# Designing a minibinder against acylphosphatase

The target was a bacterial acylphosphatase: MSAAEVRLTAWVHGRVQGVGFRWWTRCRALELGLTGYAANQADGRVLVVAQGSRESGEQLLRLLQGGATPGRVDKVVADWSEASQRIAGFSER

The starting binder had this sequence: STEQLKELLEELKRKKERLKKLIEELKKSGRVEEFEDEIYFFEEEDFVVLDEEEGDIGGLDVEEAIRKFEEQLEEMEKLIRMPEEILARRAR

The two are predicted to dock like this:
């Protein structure tokens, strides 16, 4: 029986654009087996959408906040939902 | 997946070599204006911050641009090491 995957939606605040943050996030997500994307927002935030196991999503969220990212993460506003639509791979947008 | 990490690694390696070439050309030319398209490419690829409110490269000092790009080259090398390490572990 397949368990429903979870969807992490994380709004990342800080000095996170122009520093390779989306590529860093893609690498960590692929390492964790997550699918989704990271997208620069016009207001300077990065939106991270990740789908997969709850454990992997929680680990990605810890990594986003853990101080090892490029740039400087000041705050992550996260929301969890059920992943009802499959996403192929993990991309930067 | 391992294939997705290989794809990411190849993308980063291509961008790294392209950035190295841009740095060499900036050092040779001393002028950012001749390389506007390439500089905007790296901004779009999330590897440099320009004055985003103005969106204008024309006021960018070439020495400052070279410093910014050299810093980003170092960051790209760190990014490349991550998937290389993962792939090496999976190959064992």
């Amino acid at each position: 029986m397949s368990a429903a995957e979870v969807r992490l939606t994380a709004w990342v605040h800080g000095r996170v654009q122009g520093v390779g943050f989306r590529w860093w996030t893609r690498c960590r997500a692929l390492e964790l087996g997550l699918t989704g994307y990271a997208a620069n927002q016009a207001d300077g935030r990065v939106l991270v959408v990740a789908q997969g196991s709850r454990e992997s999503g929680e680990q990605l969220l810890r990594l986003l906040q853990g101080g090892a990212t490029p740039g400087r993460v000041d705050k992550v506003v996260a929301d969890w939902s059920e992943a009802s639509q499959r996403i192929a791979g993990f991309s930067e947008r | 997946s391992t294939e997705q990490l290989k794809e990411l690694l190849e993308e980063l390696k291509r961008k790294k070599e392209r950035l190295k070439k841009l740095i060499e050309e900036l050092k040779k030319s001393g002028r950012v204006e001749e390389f506007e398209d390439e500089i905007y490419f790296f901004e779009e690829e999330d590897f440099v911050v320009l004055d985003e409110e103005e969106g204008d490269i024309g006021g960018l000092d070439v020495e400052e641009a070279i410093r910014k790009f050299e810093e980003q080259l170092e960051e790209m090398e760190k990014l490349i090491r991550m998937p290389e390490e993962i792939l090496a572990r999976r190959a064992r």

All structures here were modeled, and the effects on binding are estimates that have not been tested by experiment.

## The binder's loop and the end of helix 3

With p.Asp46Ser, the binder was predicted to underperform the starting design, which served as the template (the best design so far). Asp46, in a binder loop, had packed against target Gln17 and Arg22 and formed a salt bridge with the arginine. Its side chain also hydrogen-bonded to target Asn40 and to the backbone of Gly18, Phe21 and Arg22. Serine kept the backbone-to-backbone bonds with target Val19 and Gly20 and a hydrogen bond to Arg22, but lost the rest. A short, neutral hydroxyl probably could not stand in for a carboxylate in this pose.

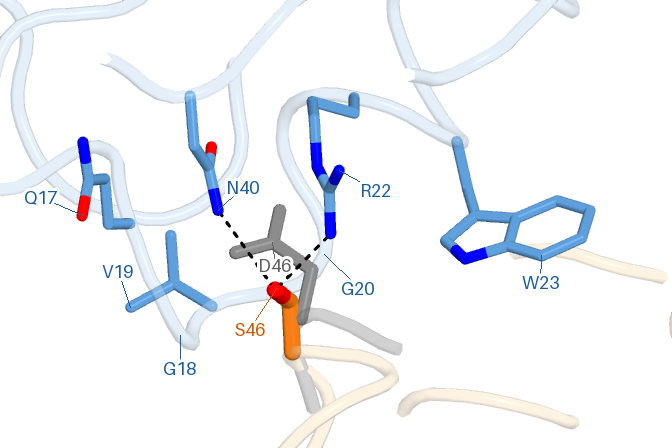
The p.Asp46Ser replacement beside target Gln17, Gly18, Val19, Gly20, Arg22, Trp23 and Asn40, with the old side chain in gray, the new one in orange and target residues in blue. Throughout, dashed lines are the polar contacts of just the one model drawn; the text counts only contacts that most of the models share.

The replacement p.Arg90Lys made little difference to predicted binding, and the template was kept. Arg90, near the end of binder helix 3, had only grazed target Leu30 and Glu31, and lysine made no lasting contact. The exchange preserved the charge and had little to disturb.

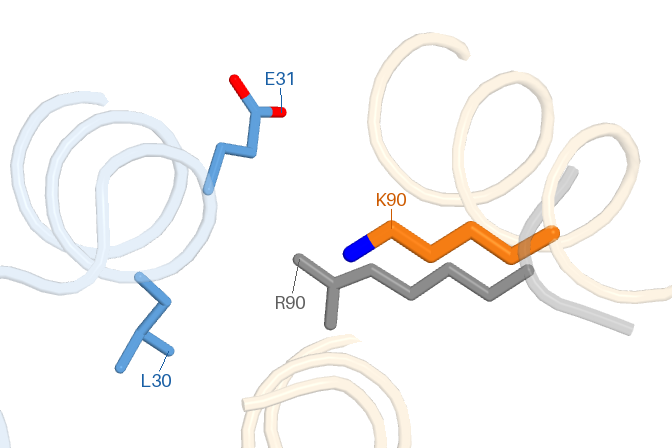
The p.Arg90Lys replacement with target Leu30 and Glu31.

After p.Asp46Ile, modeled binding remained comparable, and the mutant was not adopted. Isoleucine lost the aspartate's whole network, and the binder shifted on the target. Binder Leu5, Leu8 and Glu11 lost their contacts with target Leu30, Cys27 and Arg26, respectively. In exchange, binder Asp51 formed a salt bridge with target Arg22, while the backbones of Ser1 and Leu79 hydrogen-bonded to target Leu30 and Trp23. The new pose may have compensated, so the result did not show that isoleucine suited the original site.

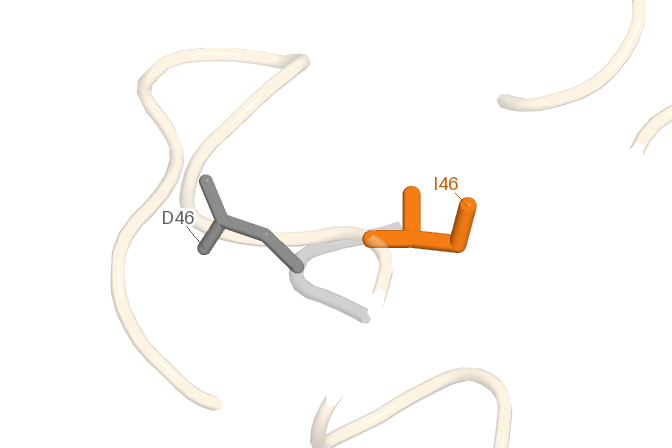
The p.Asp46Ile replacement, with the old binder laid onto the new pose and no target residue near enough to draw.

## Helix 1 against the target helix

The p.Leu5Phe mutant was predicted to fall short of the template and was set aside. Leu5, in binder helix 1, had packed against target Leu30, whereas phenylalanine only brushed Cys27 and Leu30. In this template, the larger ring apparently did not settle against the target helix.

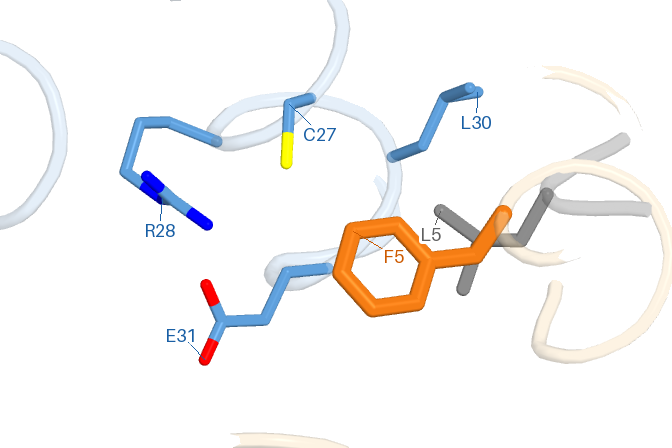
The p.Leu5Phe replacement with target Cys27, Arg28, Leu30 and Glu31.

Introducing p.Leu8Trp hurt predicted binding severely. Leu8, a turn farther along helix 1, had rested against target Trp23, Arg26 and Cys27. The mutant gave no reliable pose, so its contacts could not be read, and it was discarded. The space that held leucine may have been too small for an indole ring.

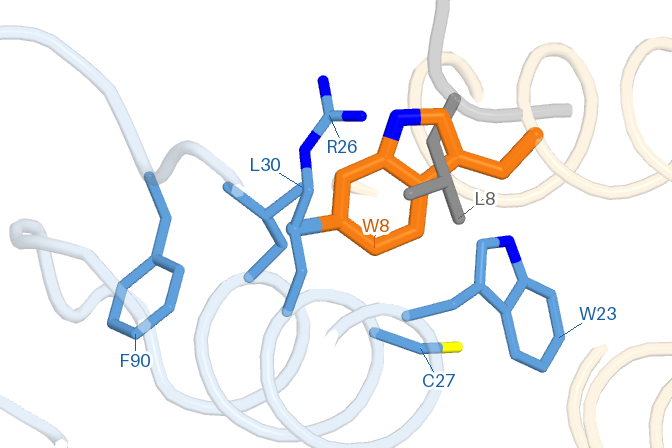
The p.Leu8Trp replacement with target Trp23, Arg26, Cys27, Leu30 and Phe90.

## The face of helix 3

Modeled binding improved after p.Glu75Asn, and this mutant became the template. Glu75, in binder helix 3, had made no persistent contact, and asparagine came only lightly against target Val19. So faint a contact did not explain the gain. Possibly a shorter, neutral side chain was easier to accommodate beside the target's loop.

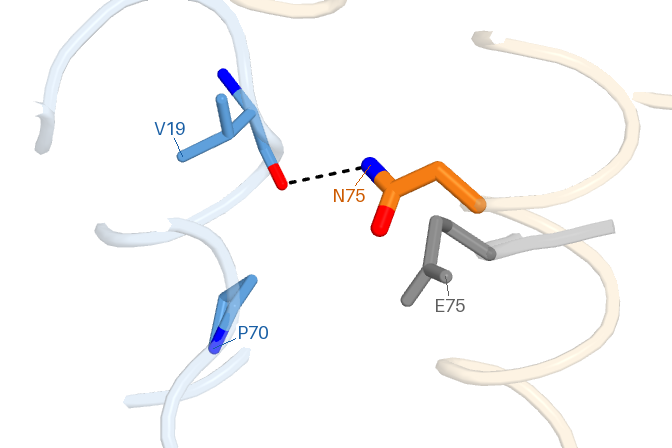
The p.Glu75Asn replacement with target Val19 and Pro70.

With p.Pro83Ile, the binder was predicted to perform below the new template. Pro83, also in helix 3, had no stable contact in that template. Isoleucine packed against target Cys27, and binder Gln72 gained packing on target Val19, so the contacts did not account for the decline. Proline, which restricts the backbone, may have helped shape the helix, and it was retained.

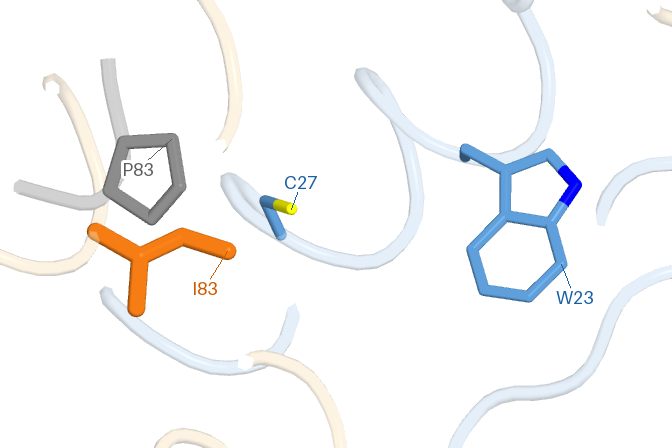
The p.Pro83Ile replacement with target Trp23 and Cys27.

## The loop and the end of helix 2

The replacement p.Phe47His was very damaging to predicted binding and was rejected. Phe47, in the binder loop, had packed against target Gly20 and Trp23; with histidine, no trustworthy pose emerged. Glycine leaves its backbone exposed for a flat ring to lie on, and the smaller, more polar imidazole probably covered this surface less well.

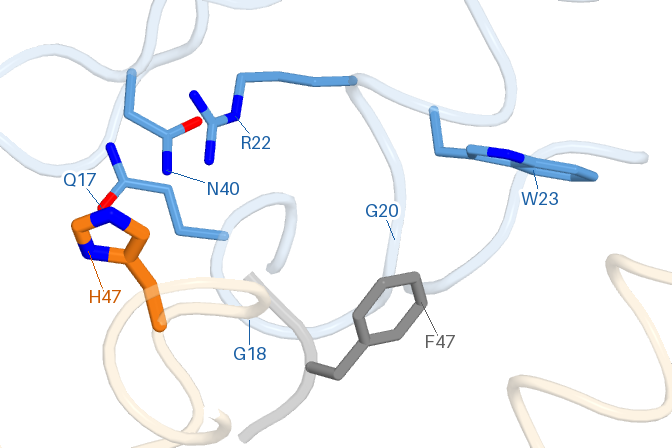
The p.Phe47His mutant laid onto the earlier design's pose, with target Gln17, Gly18, Gly20, Arg22, Trp23 and Asn40.

When p.Asp46Ser was made in the template carrying Asn75, modeled binding deteriorated sharply. Serine held only the backbone bond to target Val19. Gone were the packing and salt bridge with target Arg22 and the hydrogen bonds to Gly18, Gly20 and Asn40. This again suggested that the carboxylate anchored the loop in this pose, and Asp46 stayed.

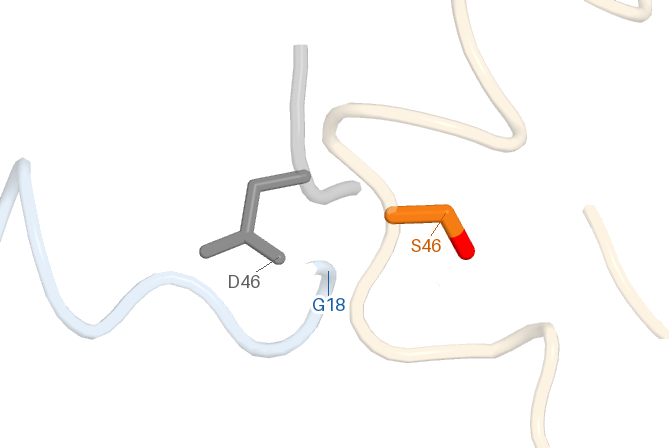
The p.Asp46Ser replacement, with the old binder laid onto the new pose and target Gly18 drawn.

The p.Glu45Tyr mutant was predicted to underperform the template and was dropped. Glu45, at the end of binder helix 2, had made only glancing contact with target Arg22. Tyrosine packed against target Glu92, and its backbone hydrogen-bonded to Trp23. Binder Asp46 and Val49 also gained packing on target Gln17 and Gly18, respectively. These added contacts left the loss unexplained.

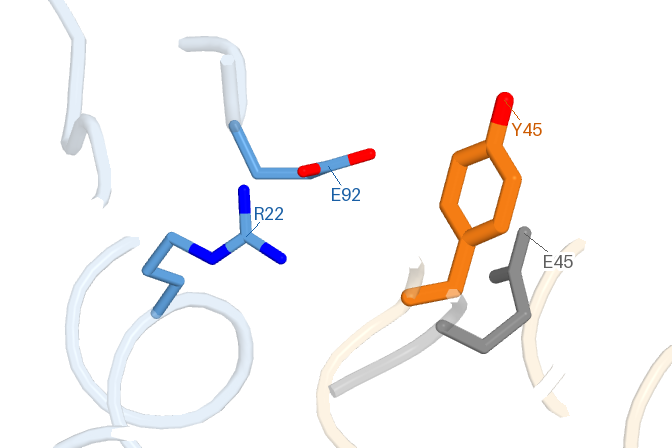
The p.Glu45Tyr replacement with target Arg22 and Glu92.

## Across the target's helix and loop

Made in the template carrying Asn75, p.Leu5Phe helped predicted binding and was carried forward. Where leucine had packed only on target Leu30, the ring now lay against Cys27, Leu30 and Glu31. Elsewhere, binder Phe47 and Val49 gained packing on target Val19 and Gln17, respectively, and Gln72 hydrogen-bonded to the backbone of target Gly18. The earlier, unfavorable Phe5 mutant differed from this one only at position 75. Asn75 may therefore have allowed the binder to sit in a way that accommodated the ring.

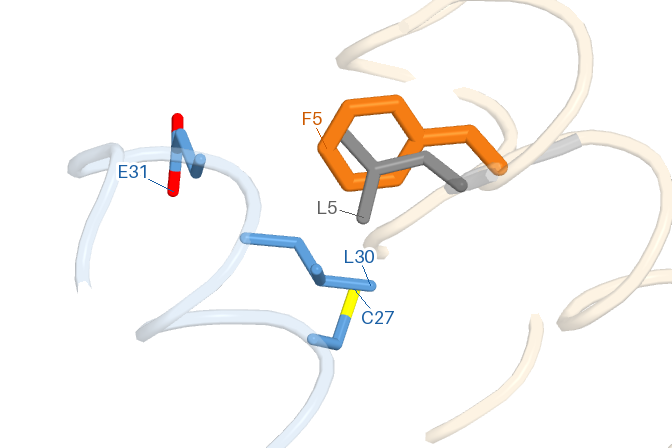
The p.Leu5Phe replacement with target Cys27, Leu30 and Glu31.

After p.Glu45Asp, modeled binding fell steeply, and the template stood. Aspartate lost the glutamate's faint contact with target Arg22, while the loop contacts just gained by binder Phe47 and Val49 disappeared. Binder Glu11 also moved away from the like-charged target Glu92, evidently without making up the loss. Since both tyrosine and aspartate fared worse, glutamate may have helped position the adjoining loop, though its direct contacts offered little explanation.

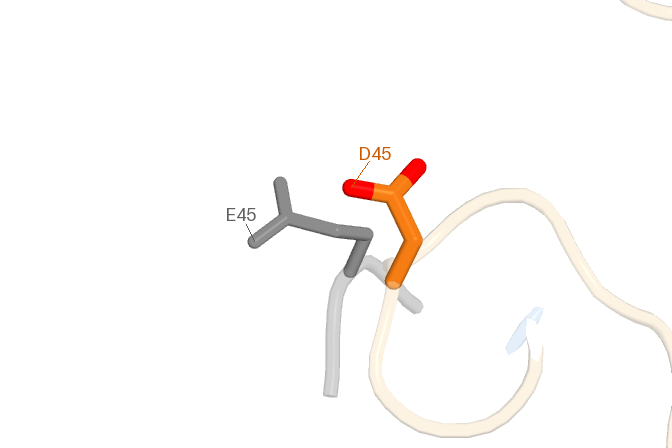
The p.Glu45Asp replacement, with no target residue near enough to draw.

With p.Phe5Asp, the binder was predicted to perform far below the template, and Phe5 was kept. The ring had covered target Cys27, Leu30 and Glu31, but the mutant could not be placed with confidence. Aspartate removed the nonpolar surface that both leucine and phenylalanine offered, and would probably have put a negative charge near target Glu31.

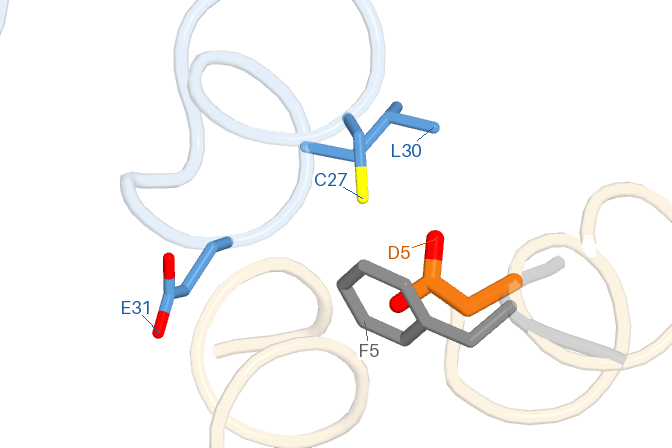
The p.Phe5Asp mutant laid onto the earlier design's pose, with target Cys27, Leu30 and Glu31.

The replacement p.Arg89Pro greatly weakened predicted binding and was not retained. Arg89, in helix 3, had formed a salt bridge with target Glu31, whereas proline made no lasting contact. Binder Met82 also lost its packing on target Trp24 and Cys27, although the backbone of Leu8 gained a hydrogen bond to target Trp23, and Glu11 left the vicinity of target Glu92. Proline lacks both the charge and the backbone NH of arginine, so the lost salt bridge and a distorted helix could each have contributed.

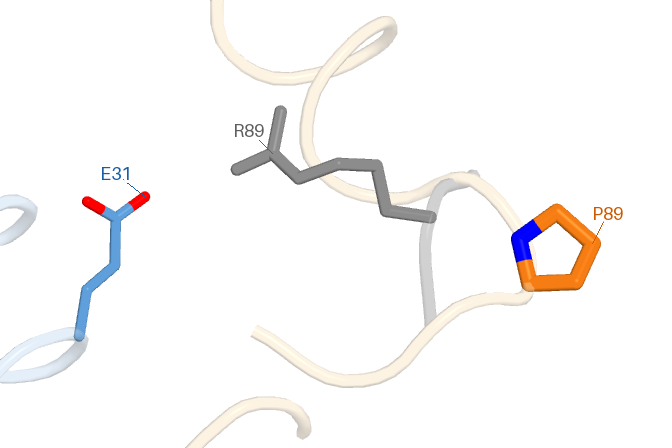
The p.Arg89Pro replacement with target Glu31.

Modeled binding deteriorated markedly after p.Phe47Asn, leaving the template unchanged. Phe47 had packed on target Val19 and Gly20, and the mutant yielded no dependable pose. Like the histidine result, this suggested that the site needed a large, nonpolar side chain.

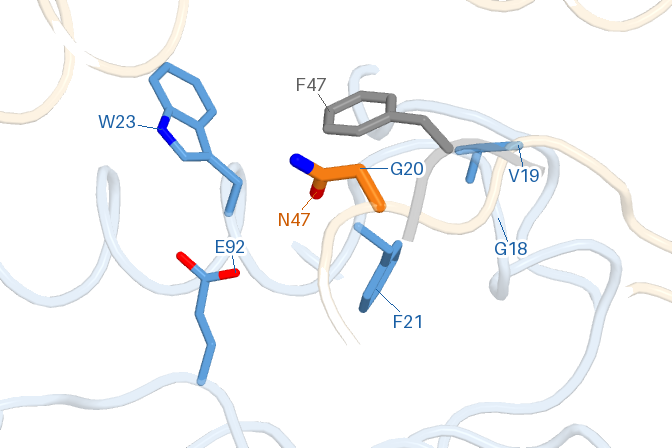
The p.Phe47Asn mutant laid onto the earlier design's pose, with target Gly18, Val19, Gly20, Phe21, Trp23 and Glu92.

The p.Met82Leu mutant was predicted to outperform the template and replaced it. Met82, in helix 3, had packed against target Trp24, Cys27 and Arg28, and leucine kept the contacts with Cys27 and Arg28. The gain was thus not explained by added contacts. Leucine is less flexible and favors helices, so it may have packed at a lower cost.

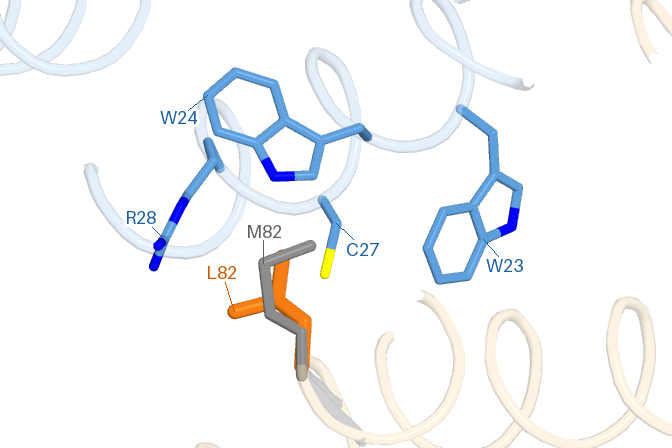
The p.Met82Leu replacement with target Trp23, Trp24, Cys27 and Arg28.

## What the target asked of a binder

The best design combined p.Leu5Phe, p.Glu75Asn and p.Met82Leu. It had a confidently modeled interface and was predicted to bind far better than the starting design.

Its sequence was: STEQFKELLEELKRKKERLKKLIEELKKSGRVEEFEDEIYFFEEEDFVVLDEEEGDIGGLDVEEAIRKFEEQLENMEKLIRLPEEILARRAR

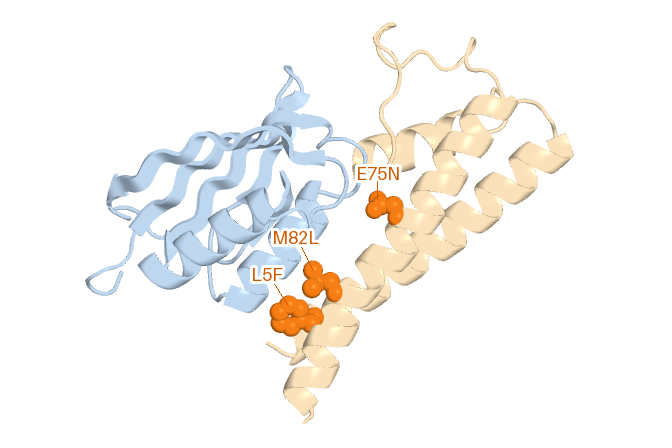
The final complex, with the target in pale blue, the binder in pale orange and the side chains that differ from the start as orange spheres.

Along the target helix from Trp23 to Glu31, the predictions favored nonpolar side chains of fitting size. Binder Phe5, Leu8 and Leu12 supplied these from helix 1, and Leu79, Leu82, Pro83 and Ile86 from helix 3, while Arg89 paired with target Glu31. Phenylalanine at position 5 was favored only alongside Asn75.

At the target loop from Gln17 to Gly20, the predictions favored polar partners for the backbone and a nonpolar ring beside them. Binder Asp46 bonded to this loop and to target Arg22 and Asn40, and Phe47 covered Val19 and Gly20. Binder Val48, Gln72 and, in the final model, Asn75 added hydrogen bonds to the loop's backbone.

The predictions argued against polar residues at binder position 47, aspartate at 5, tryptophan at 8, serine at 46, isoleucine at 83 and proline at 89. They also favored keeping Glu45 over tyrosine or aspartate, even though it hardly touched the target.